The starting design was a helical minibinder of 79 residues, set against the bacterial UPF0311 protein RHA1_ro10221. All structures were modelled, so every binding effect described here is a prediction.

Target sequence: MKLIPEFSYTAELAEPQVVGPGPYGVRQVLPVTGGTVKGDRLSGTAAIGGGDWLLAGDDGFGRLDVRAQFNTDDGAVIYMSYQGLVEVTEAAASALTGGDSSTNFGDHYFVTTPRLECGDARYGWVNQTIFVGQGRITPGPVIEFQVFRVALQ

Starting binder sequence: GIVEEFKRRIFRIVRKGPDDDLASDLRDLADDIEEALRELDAAGDTSPAVQRKKNWLALLAHLVKAMLRSYQRRQAAQQ

The two are predicted to dock like this:
């Protein structure tokens, strides 16, 4: 199998709504306020209404649970959902809490499993594709993912 | 307030970088946050502002513990 780059996705997030501790850890909701998708076969902007229902565990990892949608530059709507794991290193924790630290791709385990859906025939190929992503965190915080399709060979 | 003060302690620990004191600094920070949370619980104030503060403190305590667990896992992997 090969991982073939398809697009990058940035998410701009509102201040978290902190649900607090429950039976599974500490939950927070991070609404999406903006963002971009850039790639050779698709590009567009994040729509309002998406979010990350992030679960902070005490095992050293956060667990992403994201639903979002974006409008392509040529008028389609793509739904995106993913789960993921983010290793809570010192730099990642600082970046996520509003500090001036950042992470880069590969600095820590930050991996996602996106699924995309679109009813527009121009983007029908996303419906038959398994995606994997890796993330980085810059001040803001701004979350950026590089997203790859899984190809057979 | 107190939430911002604890965030600033996280930032200072991170800026200092990993050294021999990192694990103890994170443990001390987690302990201090949990003590602040216990003091708010004992005070018995049920106002919305205090409840939001408690939720943030709980989040920061869990975040600091996750940082410590991540560091310990990385140290163990180097051995």
């Amino acid at each position: 199998m090969k991982l073939i780059p398809e697009f990058s996705y940035t998410a701009e997030l509102a201040e978290p709504q902190v649900v607090g501790p429950g039976p599974y850890g500490v939950r927070q909701v991070l609404p999406v306020t903006g963002g971009t998708v850039k790639g050779d076969r698709l590009s567009g902007t994040a729509a309002i209404g998406g979010g990350d229902w992030l679960l902070a565990g005490d095992d050293g990892f956060g667990r992403l649970d994201v639903r979002a949608q974006f409008n392509t530059d040529d008028g389609a709507v793509i739904y995106m959902s993913y789960q993921g794991l983010v290793e809570v290193t010192e730099a990642a924790a600082s970046a996520l809490t509003g500090g001036d630290s950042s992470t880069n791709f590969g600095d820590h385990y930050f991996v996602t499993t996106p699924r995309l859906e679109c009813g527009d025939a121009r983007y029908g190929w996303v419906n038959q594709t398994i995606f994997v992503g890796q993330g980085r965190i810059t001040p803001g915080p701004v979350i950026e993912f590089q997203v790859f399709r899984v190809a057979l060979q | 307030g107190i939430v911002e003060e604890f965030k600033r302690r996280i930032f200072r620990i991170v800026r200092k970088g990993p050294d021999d004191d990192l694990a103890s600094d994170l443990r001390d920070l987690a302990d201090d946050i949990e003590e602040a949370l216990r003091e708010l619980d004992a005070a018995g104030d049920t106002s919305p502002a205090v409840q939001r503060k408690k939720n943030w403190l709980a989040l920061l305590a869990h975040l600091v513990k996750a940082m410590l667990r991540s560091y310990q896992r990385r140290q163990a992997a180097q051995q």

The binder's third helix made most of the interface. Its N55, W56 and L59 lay around the target's V18, L63 and M67 rested on the target's A93, and R74 formed a salt bridge with the target's E90. From the first helix, F11 and V14 leaned on the target's S94. Each mutant was built on, and compared with, the best design so far, called the parent.

Grafting H to F at position 62 and R to E at position 74 onto the starting design greatly loosened its predicted grip. F62 kept the target's V26 and added G57 and D58, but E74 lost the salt bridge to the target's E90. A negative charge probably suited this acidic patch poorly.

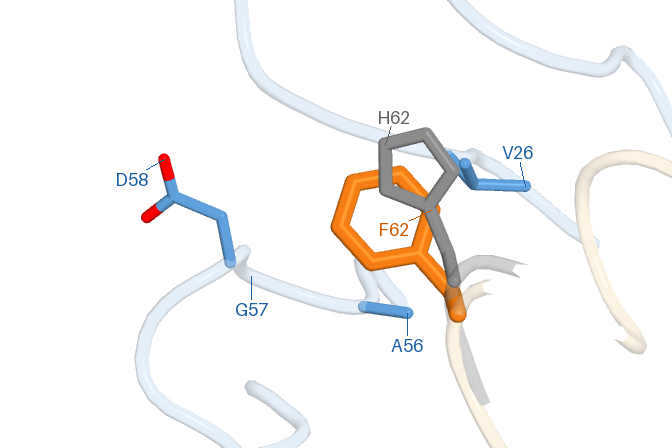
H to F at position 62, with the old side chain gray, the new one orange and the target's V26, A56, G57 and D58 blue. Dashes in these pictures mark polar contacts in a single prediction; the text follows the consensus of the predictions, so the two can differ.

With L to F at position 60 and R to H at position 74, predicted engagement fell far below the parent's. No reliable pose emerged. L60 had only grazed the target's T97, whereas R74 had paired with its E90, a role that the shorter, mostly neutral histidine would struggle to fill.

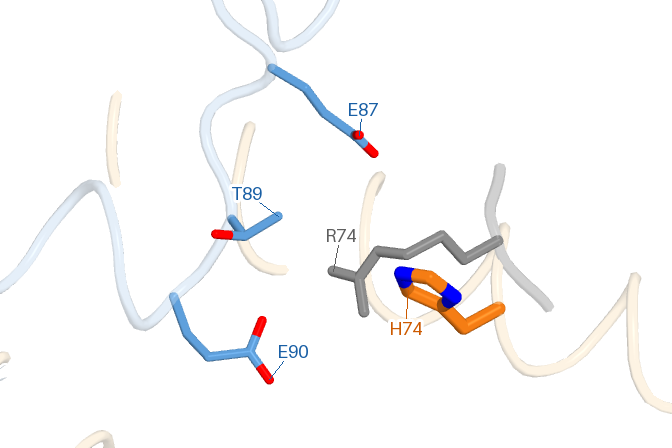
R to H at position 74, near the target's E87, T89 and E90.

Swapping V to T at position 14, L to A at position 63 and Y to F at position 71 strongly disfavored predicted binding. T14 still met the target's E90 and S94, but A63 left A93, and F71 lost a faint contact with E90. Shrinking the leucine may have left the interface underfilled.

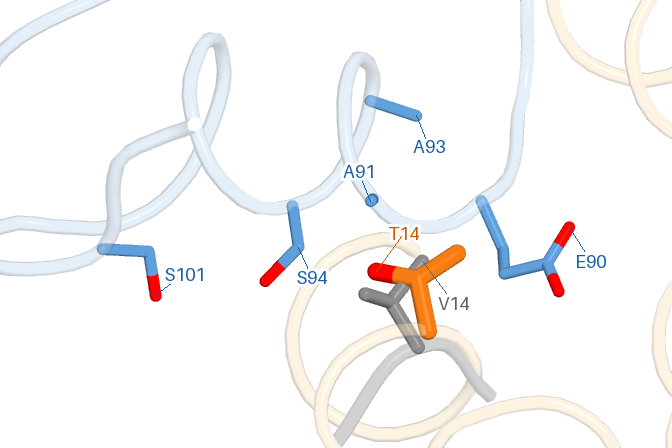
V to T at position 14, near the target's E90, A93 and S94.

Introducing R to H at position 15 and L to N at position 59 sharply weakened the modelled hold. The mutant could not be placed with confidence. R15 had merely brushed the target's D100, but L59 had covered its V18, V26 and Q28, a largely nonpolar surface probably ill suited to asparagine.

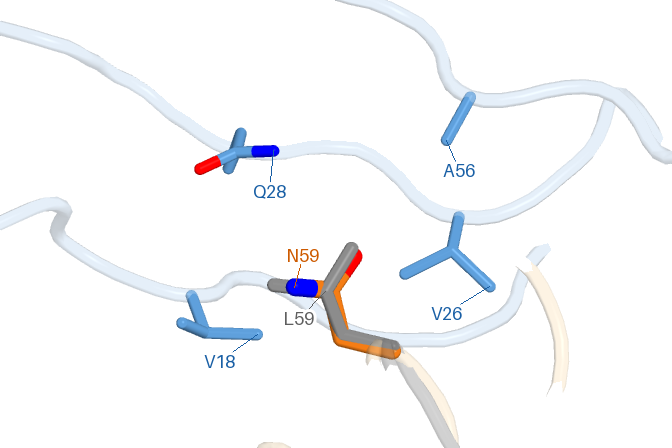
L to N at position 59, overlaid on the parent's pose beside the target's V18, V26 and Q28.

The effect of F to Y at position 11, L to V at position 63 and A to V at position 66 was a large drop in predicted engagement. The pose was again uncertain. All three original residues had touched the target, with A66 against its G60 and V88, where a branched side chain may have lacked room.

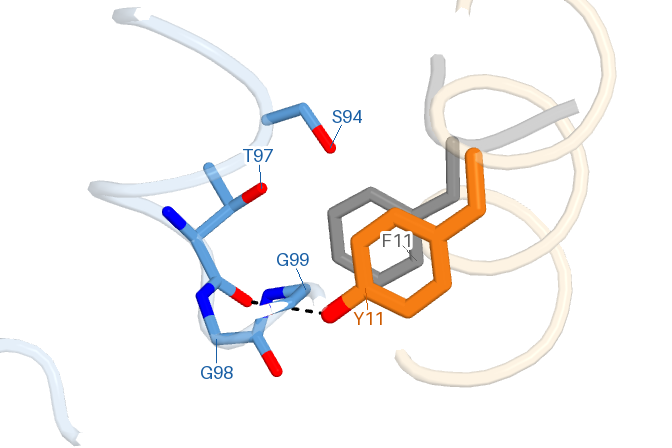
F to Y at position 11, near the target's S94, T97, G98 and G99.

Together, F to V at position 11, L to F at position 59 and R to L at position 69 favored predicted binding. This mutant became the parent. F59 rested on the target's P16 rather than V18, V26 and Q28, and L69 on D58 rather than D59. V11 only skimmed the surface, while the binder's K7 and I10 reached the target's T97 and its R52 reached E15. Less bulk at one site and more at another may have reseated the helices, although no swap could be credited alone.

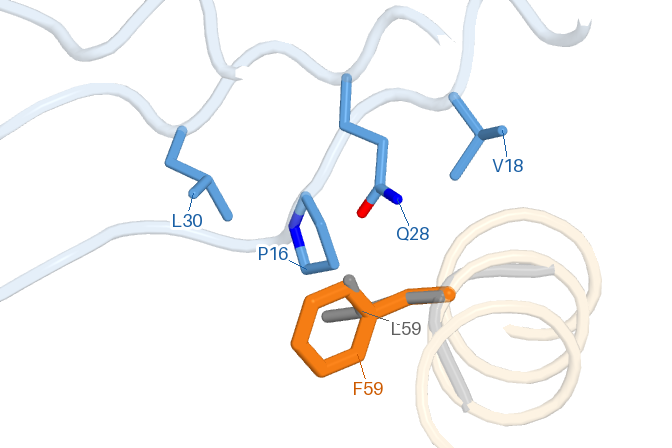
L to F at position 59, with the old binder overlaid on the new pose beside the target's P16, V18, Q28 and L30.

Grafting W to Q at position 56 and R to K at position 74 onto this parent greatly loosened its computed grip. Q56 hydrogen-bonded to the target's E15 but gave up P16. R74 had by now bridged the target's E87 and E90, and K74 bridged neither, suggesting that arginine's reach and broad charged tip mattered beyond charge alone.

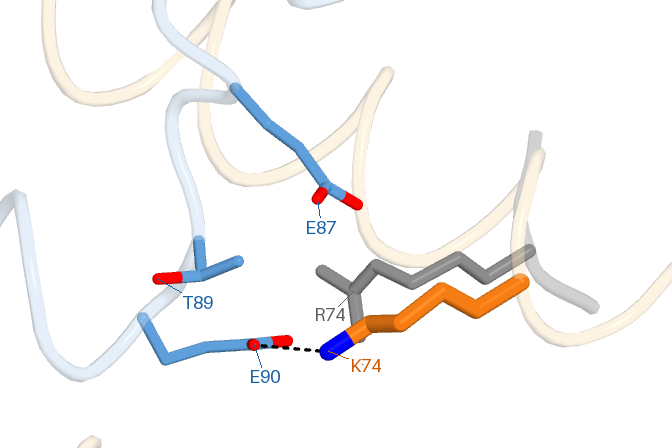
R to K at position 74, near the target's E87, T89 and E90.

With P to R at position 18, L to Y at position 22 and H to F at position 62, predicted engagement was reduced. R18 gained a salt bridge and Y22 a hydrogen bond to the target's E90, while F62 moved from V26 to A56, F61 and V88. The binder's L63 lost the target's A93, so the new bonds may have come at the cost of existing packing.

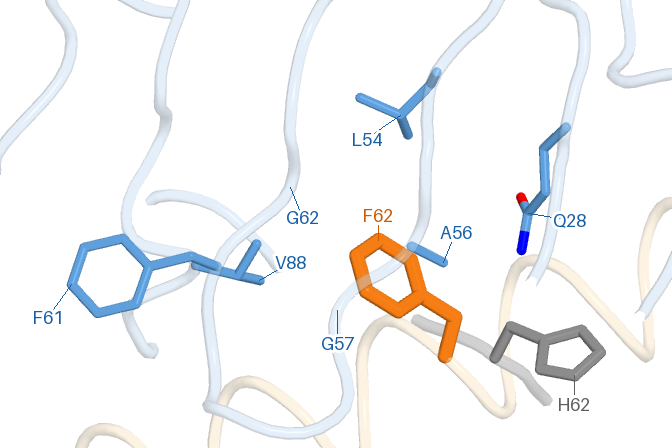
H to F at position 62, near the target's A56, F61 and V88.

Swapping L to F at position 22 and L to V at position 26, both in the second helix, favored predicted binding. Both swaps were carried forward. F22 lay against the target's E90 as leucine had, and position 26 had no lasting target contact before or after. The contacts did not explain the gain, though altered packing within the binder was a possibility.

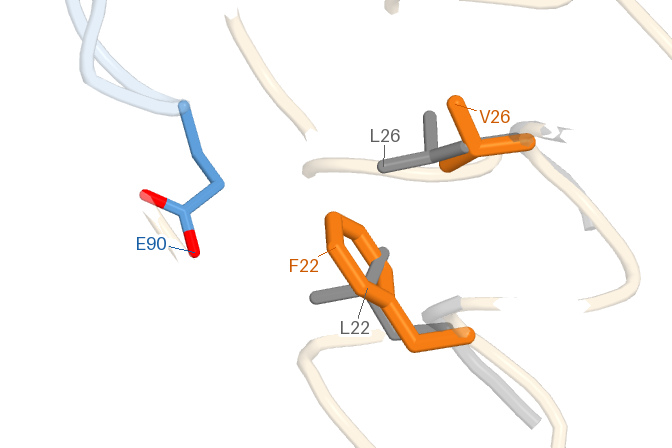
L to F at position 22 and L to V at position 26, with the target's E90.

Introducing V to R at position 14, R to H at position 52 and L to I at position 60 markedly weakened the modelled hold. R14 added the target's A91 without forming a salt bridge to E90, H52 hydrogen-bonded to E15, and I60 lost a marginal contact with T97. These modest changes left the size of the loss unexplained.

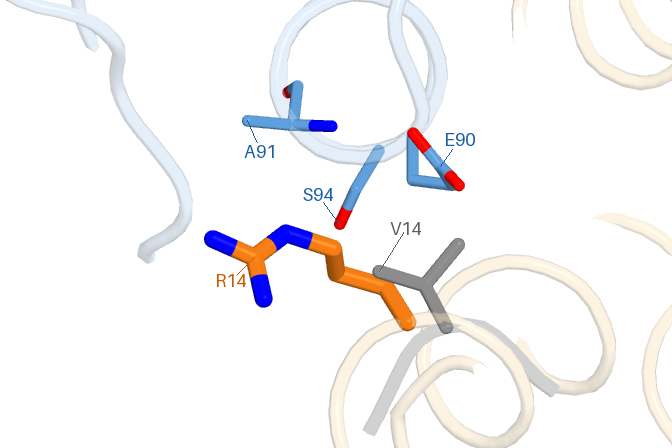
V to R at position 14, near the target's E90, A91 and S94.

The effect of F to L at position 59, L to I at position 60 and R to Y at position 73 was a steep fall in predicted engagement. L59 returned to the target's V18, V26 and Q28, and the binder's R52 and W56 left E15. Uncharged Y73 lost arginine's packing on the target's F61 and salt bridge to E87, plausibly removing an anchor.

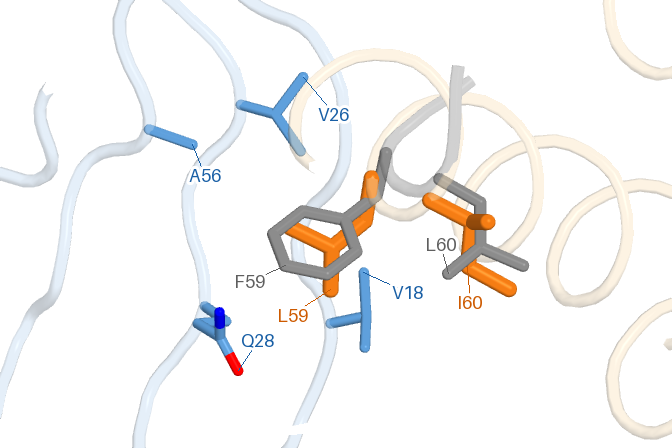
F to L at position 59 and L to I at position 60, with the old binder overlaid on the new pose beside the target's V18, V26 and Q28.

Combining R to Y at position 52, L to F at position 63 and M to L at position 67 disfavored predicted binding. F63 added the target's V88 to A93 and L96, and L67 added T89 to E90 and A93. Y52, however, lost the target's E15, an acidic neighbor that may have suited arginine better.

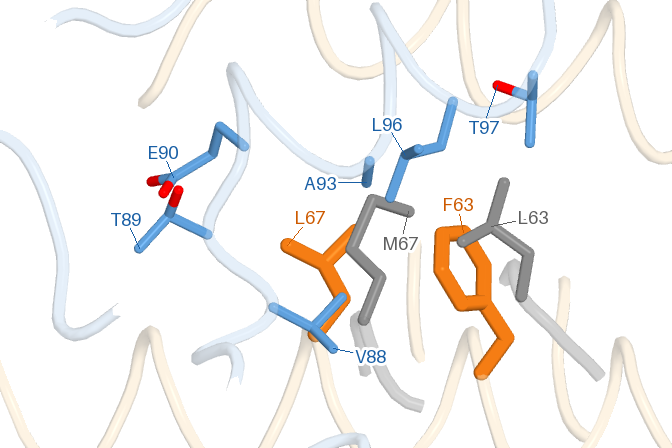
L to F at position 63 and M to L at position 67, near the target's V88, E90, A93 and L96.

Grafting on I to N at position 10, V to I at position 14 and R to Q at position 73 greatly loosened the predicted grip. No dependable pose was found. I10 and V14 had fitted against the target helix bearing S94 and T97, a fit perhaps sensitive to shape, and glutamine could not reproduce R73's salt bridge to the target's E87.

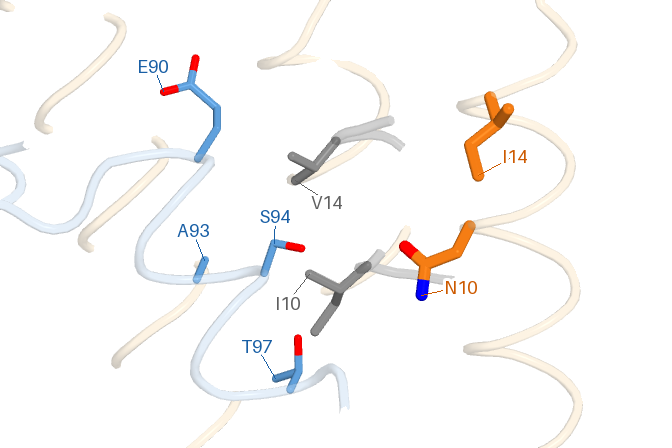
V to I at position 14 and I to N at position 10, overlaid on the parent's pose beside the target's E90, S94 and T97.

With F to S at position 22, N to Q at position 55 and L to Y at position 69, computed engagement was much reduced. Q55 hydrogen-bonded to the backbone of the target's V18, and Y69 spread from D58 to D59. S22 lost the target's E90, probably being too small to reach it.

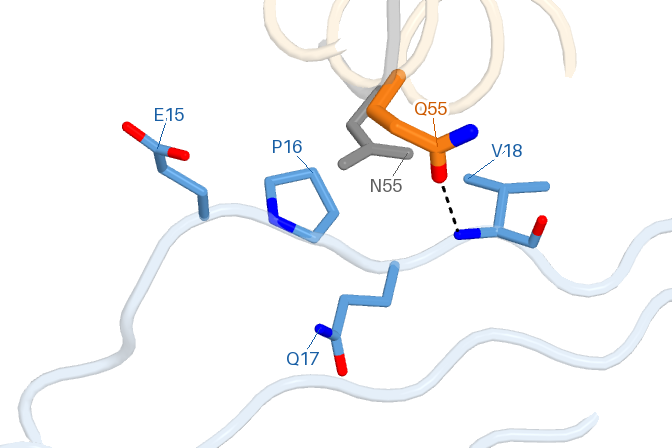
N to Q at position 55, near the target's E15, P16, Q17 and V18.

Swapping K to M at position 7, V to T at position 14 and A to K at position 58 strongly disfavored predicted binding. The binder adopted a different pose, with M7 on the target's A93 instead of T97 and T14 on D59 instead of E90 and S94. K58 barely met the target's V18, where alanine had packed, and its length may have upset the seating.

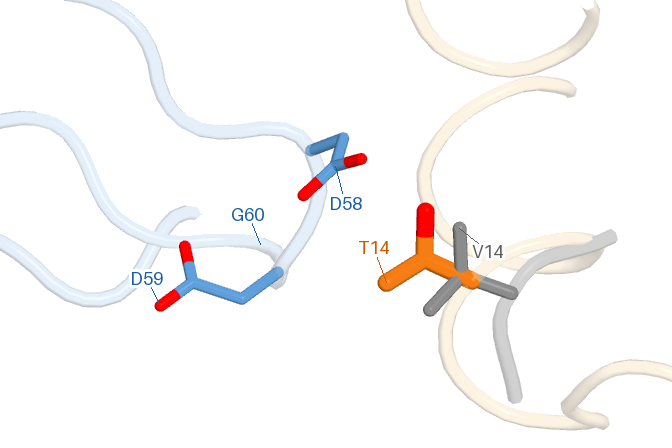
V to T at position 14, with the old binder overlaid on the new pose beside the target's D58, D59 and G60.

Introducing M to N at position 67 and R to L at position 73 severely weakened the modelled hold. The pose could not be trusted. Asparagine probably supplied less of the nonpolar surface that M67 had laid on the target's E90 and A93, and leucine offered no charge to its E87.

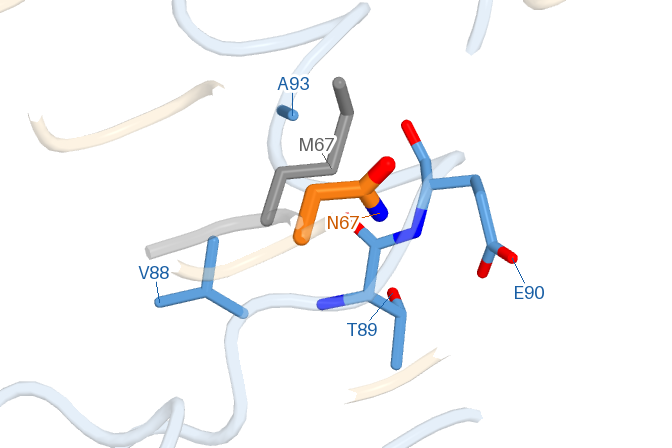
M to N at position 67, near the target's V88, T89, E90 and A93.

The effect of N to Y at position 55, W to H at position 56 and L to H at position 63 was a large reduction in predicted engagement. Y55 stretched along the target from V18 to P21, while H56 abandoned E15 and P16 for V18. H63 put a polar ring against the target's nonpolar V88, A93 and L96, a likely mismatch.

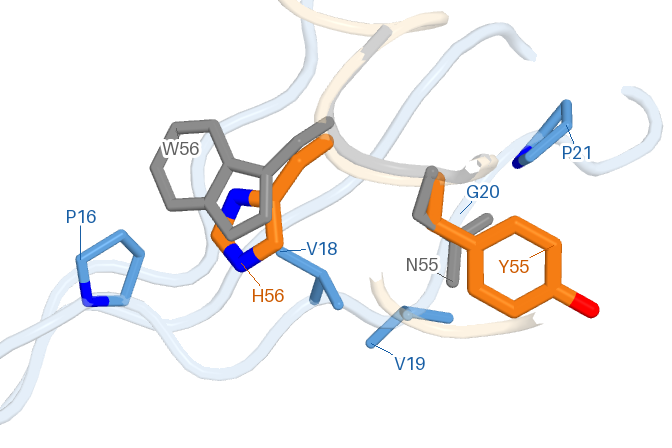
N to Y at position 55 and W to H at position 56, with the old binder overlaid on the new pose beside the target's P16, V18 and P21.

Together, I to M at position 10, N to Q at position 55 and F to I at position 59 heavily disfavored predicted binding. M10 added the target's A93 and Q55 packed on V18. Like leucine, I59 lay on the target's V18 and V26 rather than P16, and the binder's R52 again lost E15. The aromatic ring thus seemed to help maintain the parent's seating.

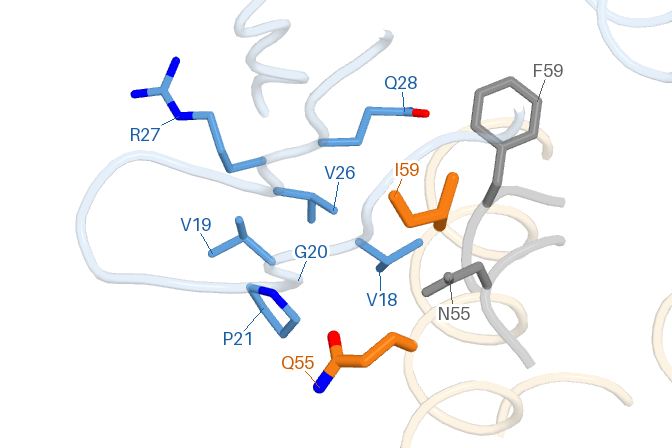
F to I at position 59 and N to Q at position 55, near the target's V18, V26 and Q28.

Grafting on K to H at position 7, I to M at position 10 and L to F at position 63 greatly loosened the expected grip. H7 hydrogen-bonded to the backbone of the target's T97, M10 added S94, and F63 added V88 and T97. The binder's S70 lost the target's G60, perhaps through crowding, but the contacts gave no clear explanation.

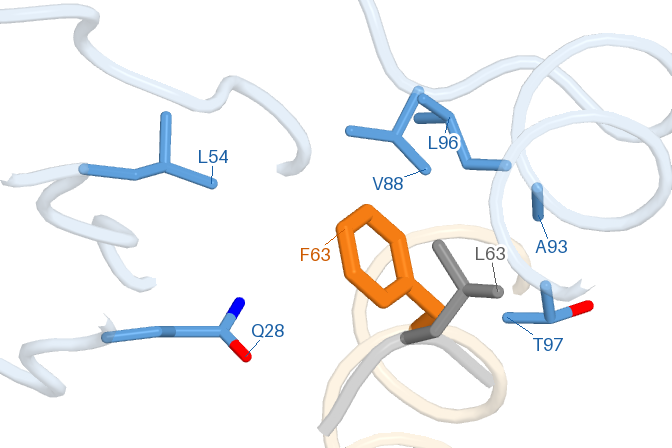
L to F at position 63, near the target's V88, A93, L96 and T97.

The best design overall carried V11, F22, V26, F59 and L69. Its modelled interface was confident, and it was predicted to bind far better than the starting design.

Final binder sequence: GIVEEFKRRIVRIVRKGPDDDFASDVRDLADDIEEALRELDAAGDTSPAVQRKKNWLAFLAHLVKAMLLSYQRRQAAQQ

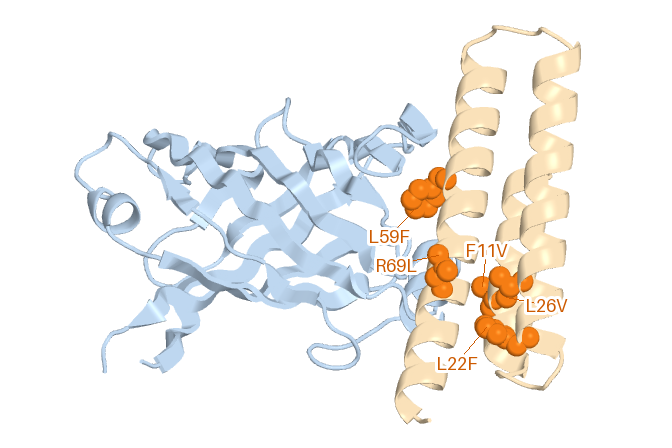
The final complex, with the target pale blue, the binder pale orange and the side chains that differ from the start as orange spheres.

Because swaps always came in groups, preferences at single positions remained inferences. The predictions favored arginines at binder positions 73 and 74, facing the target's E87 and E90, and aromatic W56 and F59 over its P16, with R52 beside its E15. Between these ends they favored medium-sized nonpolar residues, L63 and M67, on the target helix around A93, and small alanines at positions 58 and 66. The binder's I10 and V14 completed the fit against the target's T97 and S94, with F22 against E90, while V11, V26 and L69 belonged to the favored combinations.

The predictions argued against replacing either of the paired arginines, even with lysine at position 74, against polar residues at positions 59, 63 and 67, and against shrinking or enlarging L63. Added contacts and hydrogen bonds often accompanied poorer predicted binding, so this target appeared to favor side chains that preserved the seating of the whole binder.